The binder, a 63-residue minibinder, covered an exposed β-strand edge on small ribosomal subunit protein eS7 from rye (Secale cereale), along with neighbouring loops and part of a helix. Along that edge, basic side chains alternate with hydrophobic ones, and the backbone is available to pair with another strand.

Target sequence: MYTARKKIQKDKGLEPSEFEDTVAQAFFDLENGNQELKSDVKDLYINAAFQMDVAGNRKAVVIHVPYRLRKNFRKIHVRLVRELEKKFSGKDVVIVATRRIVRPPKKGSAVVRPRTRTLTAVHDGLLEDVVYPAEIVGKRVRYRLDGSKIIKIFLDPMERNNTEYKLDTFTAVYRRLCGKDVVYEYPVAETA

Starting binder: DLYIPGVELEVDLDFRNKIIRAYITPPRISQEELQRIIRRIRREDYGRYGPDYEFHPYVPYRN

Computed backbone of the complex, before any changes:
Amino acid sequence: MYTARKKIQKDKGLEPSEFEDTVAQAFFDLENGNQELKSDVKDLYINAAFQMDVAGNRKAVVIHVPYRLRKNFRKIHVRLVRELEKKFSGKDVVIVATRRIVRPPKKGSAVVRPRTRTLTAVHDGLLEDVVYPAEIVGKRVRYRLDGSKIIKIFLDPMERNNTEYKLDTFTAVYRRLCGKDVVYEYPVAETA
Amino acid sequence: DLYIPGVELEVDLDFRNKIIRAYITPPRISQEELQRIIRRIRREDYGRYGPDYEFHPYVPYRN
């Protein structure tokens, strides 16, 4: 009850949704019921979570975490996601760090501020989080004459076994977060 | 967002070697316009990769 609420912190006193409470409860349960993760999860919390459809039969749980905790989540990513996916049976878990275009002390929410360049950097960082633990080693953007573009993301095959089964989920989540369609490829994966 | 009417563009980023390759396929453009396009790609759309990245523009066909 109160202790599960310490696993989620919303901006400006917003209340967690019912689903967000469920995710916060899952983190609380891992802290208290998994001795191997307890110390690593103790100081972790999330900002938001939502569920979405991916392919007709699958769903994704997208969890937003504080950017300052990003490294701590990455340290335990594979173990954490494995445990969360057991809790959310049949769903792929994706963890992304919260990012925003902000000035330091004063709320610089003057919406006239930089747009495409800052937005593009946020979108690139979100993609890195979506595909983690895979490392993005390259990117190809083709801008066609009709104004459309094709984005291909090259992933390091080192983490192929942990990421290849989720590529459709990665595509759907990135489209949901950033409005961009990407295609993934593992370079040199099948030359031998 | 980078869209240049009448130009097909492919930008390949190699994050390990810190190289950006821009392949610019113009139908026919002046040298001045080509240099403007190159500067726009380098400075505005891909400038966030910083001075550590080598930038290589390629124009496969020139009259």

All structures and binding changes described here were computed, by a model that assessed predicted interfaces, and none was measured.

At the start, Leu9, Val11 and Leu13 in the binder's first strand made backbone hydrogen bonds with target Tyr143, Val141 and Lys139, respectively, and binder Phe15 extended the pairing to target Val137. Between them, binder Glu10 and Asp12 faced the target's arginines. The binder's N-terminal loop and helix added flanking contacts. Each variant was made from the incumbent, the best design so far, and compared with it.

## Variant 1: Y3T, L9W

Binder Tyr3, in the N-terminal loop, had hydrogen-bonded to the backbone of target Leu145 and rested on Gly147, while binder Leu9 lay against target Tyr143. With Y3T and L9W, predicted binding was unchanged, and the incumbent stayed.

Thr3 only grazed Gly147, but Trp9 kept both the backbone bond and the packing with Tyr143. Binder Asp45 gained a hydrogen bond to that tyrosine, and binder Glu10 leaned on target Arg142. Position 9 apparently had room for a large ring, although opposing effects may have cancelled.

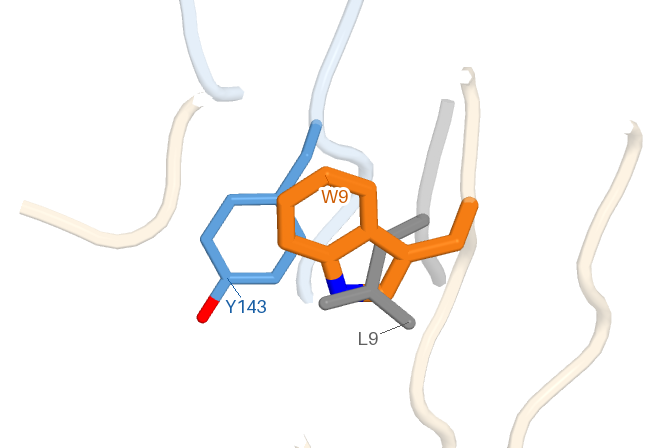
L9W beside target Tyr143, with the old side chain in gray, the new one in orange and target residues in blue. Only one of the repeated predictions is pictured each time, with dashes for its possible hydrogen bonds; the text follows the consensus of the predictions, so the two can differ.

## Variant 2: G6I, L9F, R43Q

L9F again replaced the leucine on target Tyr143. It came with G6I, at a loop glycine that brushed target Leu145, and R43Q, at a helix position with no lasting contact. The variant ranked about level with the incumbent and was set aside.

Phe9 preserved the leucine's contacts, and Ile6 remained marginal. Binder Leu2 and Tyr3 traded partners, moving to target Gly147 and Tyr143 respectively, and Tyr3 lost its hydrogen bond. This suggested that the loop had more than one comparable arrangement.

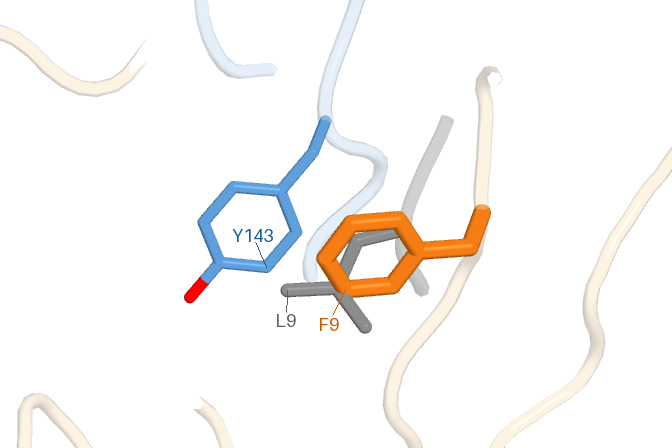
L9F shown with target Tyr143.

## Variant 3: L13V, P26A

L13V shortened a strand residue that had both paired with and packed against target Lys139, and P26A replaced a loop proline outside the interface. The modelled interface improved, and both changes entered the incumbent.

Val13 kept the backbone bond but gave up the packing. In the binder's helix, the Gly47 backbone gained a hydrogen bond to target Arg115, while Tyr46 lost its bond to target Tyr143. Valine's preference for β-strands may have helped, but its effect could not be separated from that of P26A.

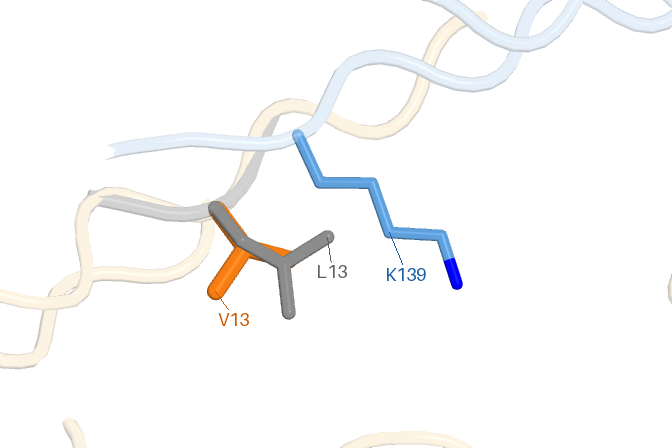
L13V next to target Lys139.

## Variant 4: V11I, V13L

Binder Val11 and Val13 had paired through their backbones with target Val141 and Lys139. V11I enlarged the former, and V13L restored the original leucine at the latter. Together they were predicted to be neutral and were not kept.

Both backbone bonds held, and Leu13 again lay against Lys139. Binder Glu8 gained a salt bridge to target Arg144, and the bond to target Arg115 disappeared. Isoleucine, β-branched like valine, seemed acceptable at position 11, and valine did not appear essential at 13.

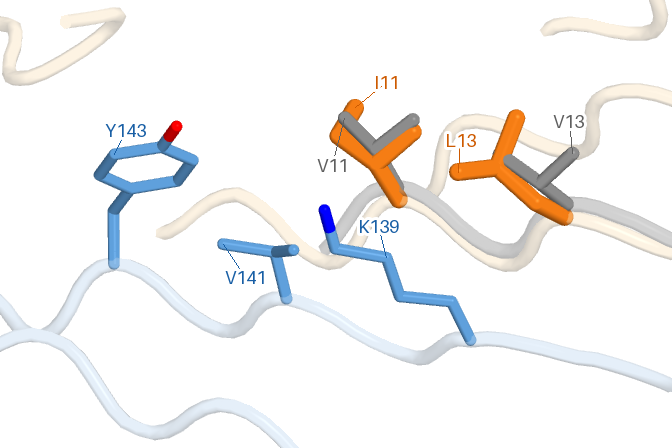
V11I and V13L opposite target Lys139, Val141 and Tyr143.

## Variant 5: D12E, V13D, G47M

D12E lengthened the acid that bridged to target Arg140, V13D placed a charge opposite target Lys139, and G47M added a side chain where the binder's helix backbone bonded to target Arg115. Predicted binding was reduced, so the incumbent stood.

Glu12 and Met47 retained the earlier contacts, and Asp13 even added packing and a salt bridge with Lys139. However, binder Glu10 lost its bridge to Arg140, and binder Arg48 came away from target Thr120. Aspartate is a poor strand former, and crowding acids along one strand may have cost more than the new charge pair returned.

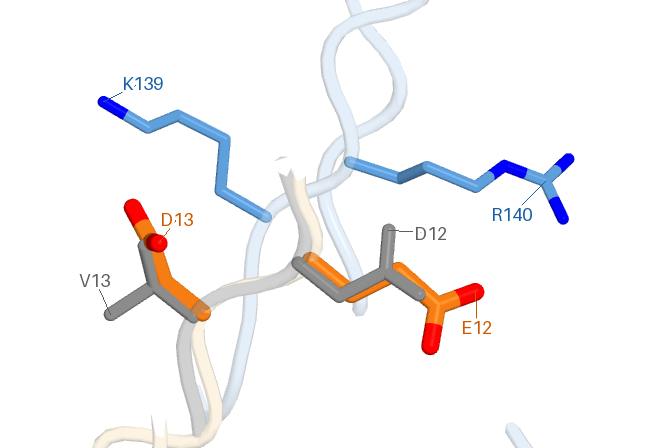
V13D and D12E with target Lys139 and Arg140.

## Variant 6: E8F, V11Q, F15K

These changes spanned the paired segment. Binder Glu8 had rested on target Arg144 and Leu145, binder Val11 had paired with target Val141, and binder Phe15 had covered the target stretch from Ile136 to Lys139. The combination of E8F, V11Q and F15K ranked far worse and was discarded.

The binder could no longer be placed reliably, so new contacts could not be interpreted. Trading a broadly packed ring for a flexible, charged lysine was a plausible cause, though either accompanying change could have contributed.

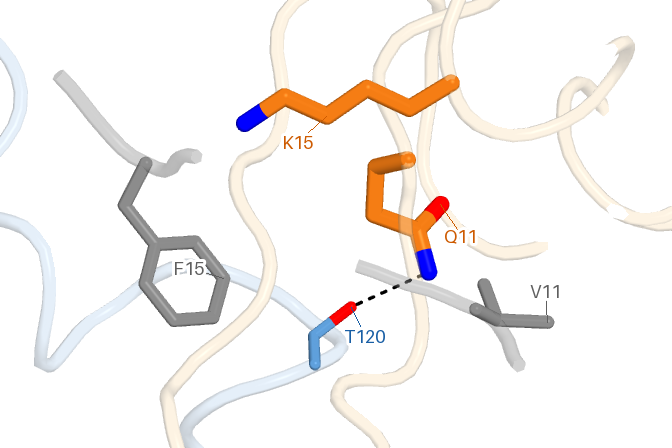
F15K and V11Q with target Thr120, the old binder superimposed on the new pose.

## Variant 7: E10Q, G47A, P51I

E10Q neutralised a strand residue that had formed salt bridges with target Arg140 and Arg142. G47A altered the helix glycine bonded to target Arg115, and P51I a loop residue without a target partner. The predicted effect was positive, and all three were carried forward.

Gln10 still lay along Arg140 and now hydrogen-bonded to Arg142, so a formal charge seemed unnecessary here. Ala47 kept the backbone bond, and Ile51 made no regular contact. Alanine may have steadied the helix, but no single change could be credited.

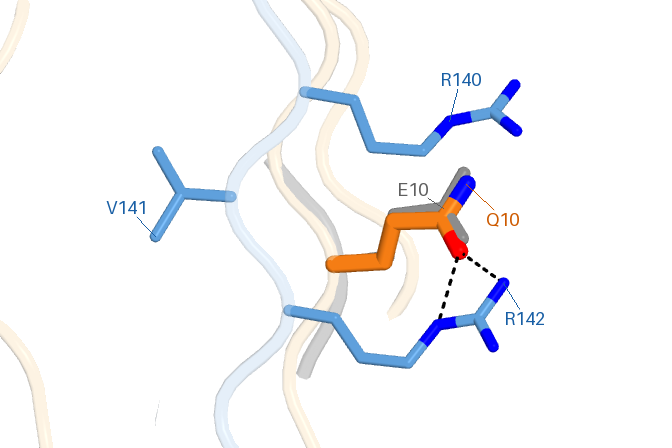
E10Q beside target Arg140, Val141 and Arg142.

## Variant 8: L2Y, V11Q

Binder Leu2, in the N-terminal loop, had leaned on target Tyr143, and binder Val11 had paired with target Val141. L2Y with V11Q was predicted to be deleterious, and neither was retained.

Both new residues maintained those contacts. Binder Tyr49 gained a hydrogen bond to target Lys139, while binder Ala47 lost its bond to target Arg115. V11Q had now featured in two setbacks, hinting that a polar, flexible side chain suited the middle of the strand poorly, although it was never tested alone.

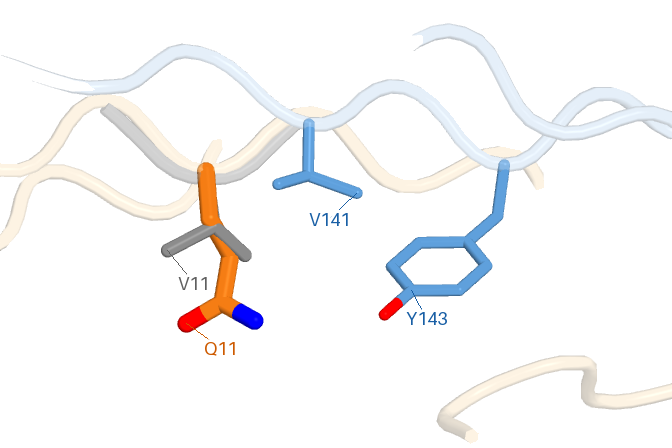
V11Q opposite target Val141 and Tyr143.

## Variant 9: L9S, R16W

L9S removed the hydrophobic side chain lying on target Tyr143. R16W replaced a loop arginine that had bridged to target Glu135 and Asp156 and touched Val137. The modelled interface deteriorated sharply, leaving the incumbent in place.

No trustworthy binding geometry emerged. Serine offers little surface to an aromatic ring, and tryptophan cannot form salt bridges, so both ends of the paired segment may have been loosened at once.

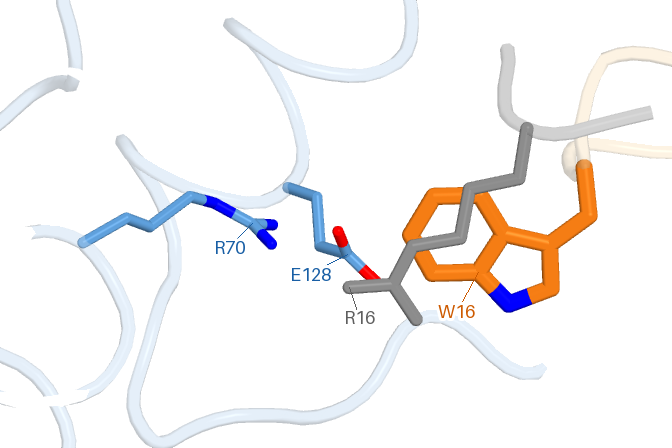
R16W with target Arg70 and Glu128, the old binder overlaid on the new pose.

## Variant 10: Y46L, I51F

Binder Tyr46, in the helix, had only skimmed target Arg115, and Ile51 in the following loop had no stable partner. With Y46L and I51F the design ranked slightly worse and was dropped.

Neither new side chain engaged the target. Binder Asp45 and Tyr49 gained hydrogen bonds to target Thr120 and Asp124, but binder Phe15 lost its packing on target Lys139, and binder Arg16 lost contacts with target Glu135 and Val137. The gains along the target's helix perhaps failed to offset these losses.

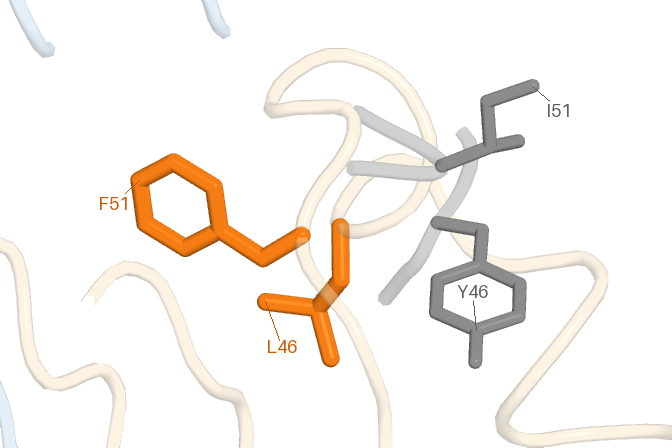
Y46L and I51F, with the old binder laid over the new pose and no target residue near enough to draw.

## Variant 11: T25I, H56F

T25I and H56F made the binder's second and third strands more hydrophobic, at positions that had no sustained contact with the target. The predicted effect was negative, and the incumbent remained.

The new residues also stayed off the target. Elsewhere, binder Gln10, Ala47 and Arg48 lost contacts with target Arg142, Arg115 and Thr120, respectively, while binder Asp1, Glu8 and Asp45 gained polar ones. The effect was presumably indirect, and the contacts did not reveal its cause.

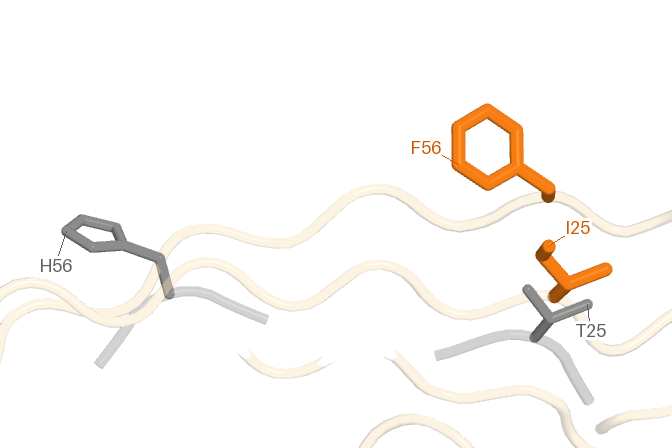
T25I and H56F, with no target residue within drawing range.

## Variant 12: D45L, Y46Q

D45L and Y46Q altered adjacent helix residues, an aspartate with no consistent target contact and the tyrosine that grazed target Arg115. Predicted binding was slightly improved, making this variant the incumbent.

Neither Leu45 nor Gln46 settled against the target, so the contacts did not explain the gain. Both residues are good helix formers, which may have favoured the binder's own fold.

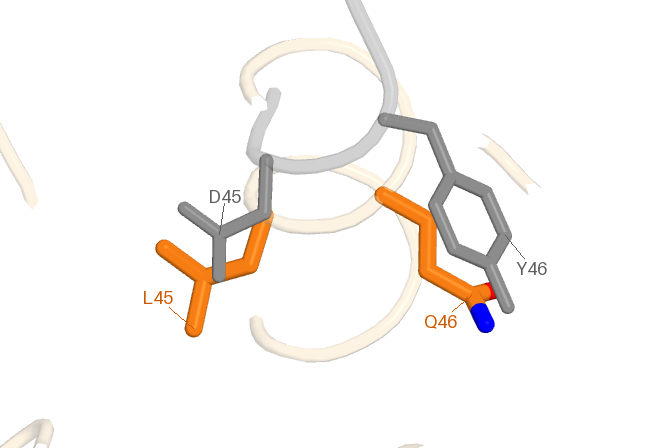
Y46Q and D45L, with no target residue close enough to show.

## Variant 13: Y53K, P60R

Y53K and P60R put positive charges at binder loop positions that had not engaged the target. They were predicted to be neutral overall and were not adopted.

Lys53 and Arg60 found no steady partners either. Binder Tyr49 gained contacts with target Lys139, and binder Arg62 with target Leu145, but these additions apparently brought little net benefit.

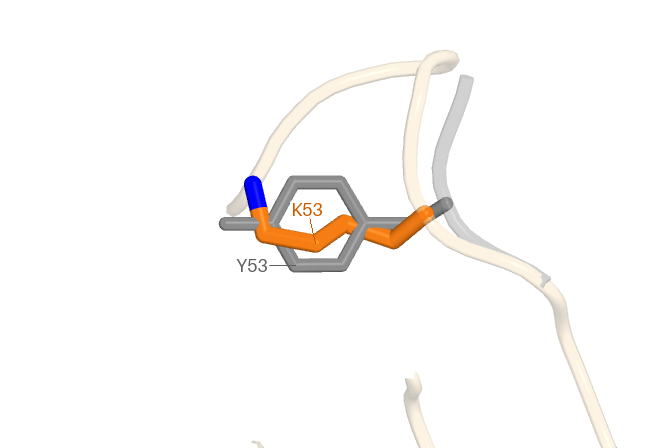
Y53K, with no target residue near enough to appear.

## Variant 14: D1W, V11Y, D14I

V11Y introduced a large ring at the strand position paired with target Val141. D1W and D14I replaced aspartates with only glancing contacts, the first with target Tyr143 and Lys149 and the second with target Val137. The predicted effect was strongly negative, and the variant was rejected.

Tyr11 kept the backbone bond and added packing against Val141, while Trp1 and Ile14 stayed marginal. Binder Arg16 slipped off Val137, and binder Arg48 gained a backbone bond to target Arg115 but approached the like-charged target Lys180. As with glutamine, losing a compact, β-branched residue at position 11 may have hurt, though removing the aspartates could also have mattered.

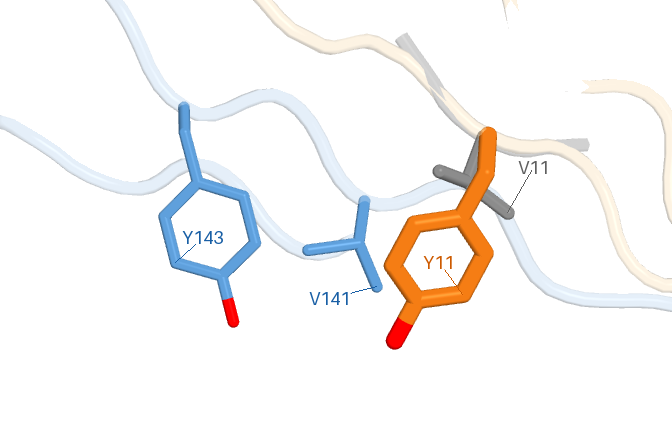
V11Y beside target Val141 and Tyr143.

## Variant 15: L2M, R48S

Binder Leu2 had rested on target Tyr143. Binder Arg48, in the helix, had touched target Thr120 and bridged to Asp124, while sitting near the positive charge of Lys139. L2M with R48S left predicted binding essentially unchanged, and the incumbent was kept.

Met2 preserved the packing and added a backbone hydrogen bond to Tyr143, whereas Ser48 merely brushed target Arg115. Relief of charge repulsion, or the new bond from Met2, may have balanced the lost salt bridge.

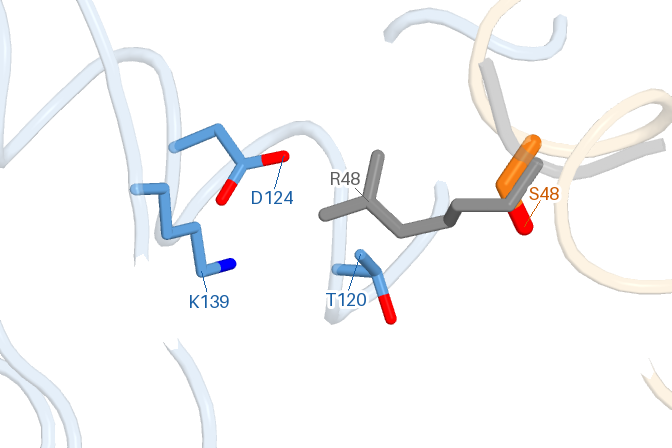
R48S with target Thr120, Asp124 and Lys139.

## The final design and what the target favoured

Variant 12 was the best overall, carrying L13V, P26A, E10Q, G47A, P51I, D45L and Y46Q. It ranked far better than the starting binder, and its interface was predicted with confidence.

Final binder: DLYIPGVELQVDVDFRNKIIRAYITAPRISQEELQRIIRRIRRELQARYGIDYEFHPYVPYRN

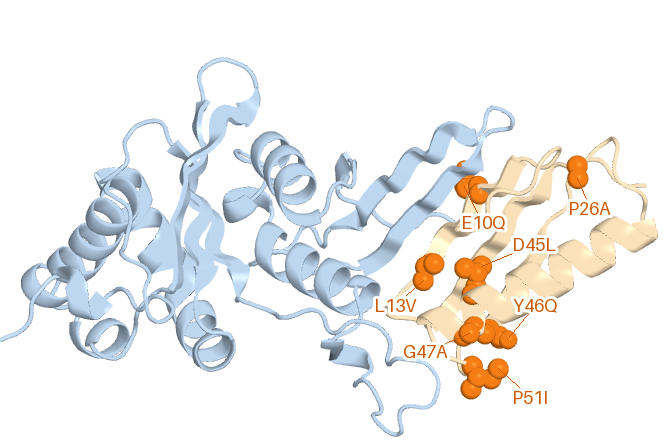
The whole final complex, with the target in pale blue, the binder in pale orange and side chains that differ from the start as orange spheres.

The predictions favoured a binder that extended the target's sheet, with binder positions 9, 11, 13 and 15 pairing with target Tyr143, Val141, Lys139 and Val137. Because changes always came in groups, the side-chain preferences are inferences. Position 9 suited leucine or an aromatic ring, position 11 valine or isoleucine, and position 13 valine or leucine. Facing target Arg140 and Arg142, binder Asp12 supplied a salt bridge, and neutral glutamine sufficed at position 10.

Every incumbent kept binder Phe15 across target Ile136 to Lys139, and binder Arg16 against target Glu135 and Asp156. The flanking binder residues Tyr3 and Arg48 appeared more replaceable, and helix-friendly residues at positions 45 to 47 accompanied predicted gains. The predictions argued against serine at 9, glutamine or tyrosine at 11, aspartate at 13, and the loss of Phe15 or Arg16. An extra contact was not enough to improve the modelled interface when it came with residues ill suited to the paired strand.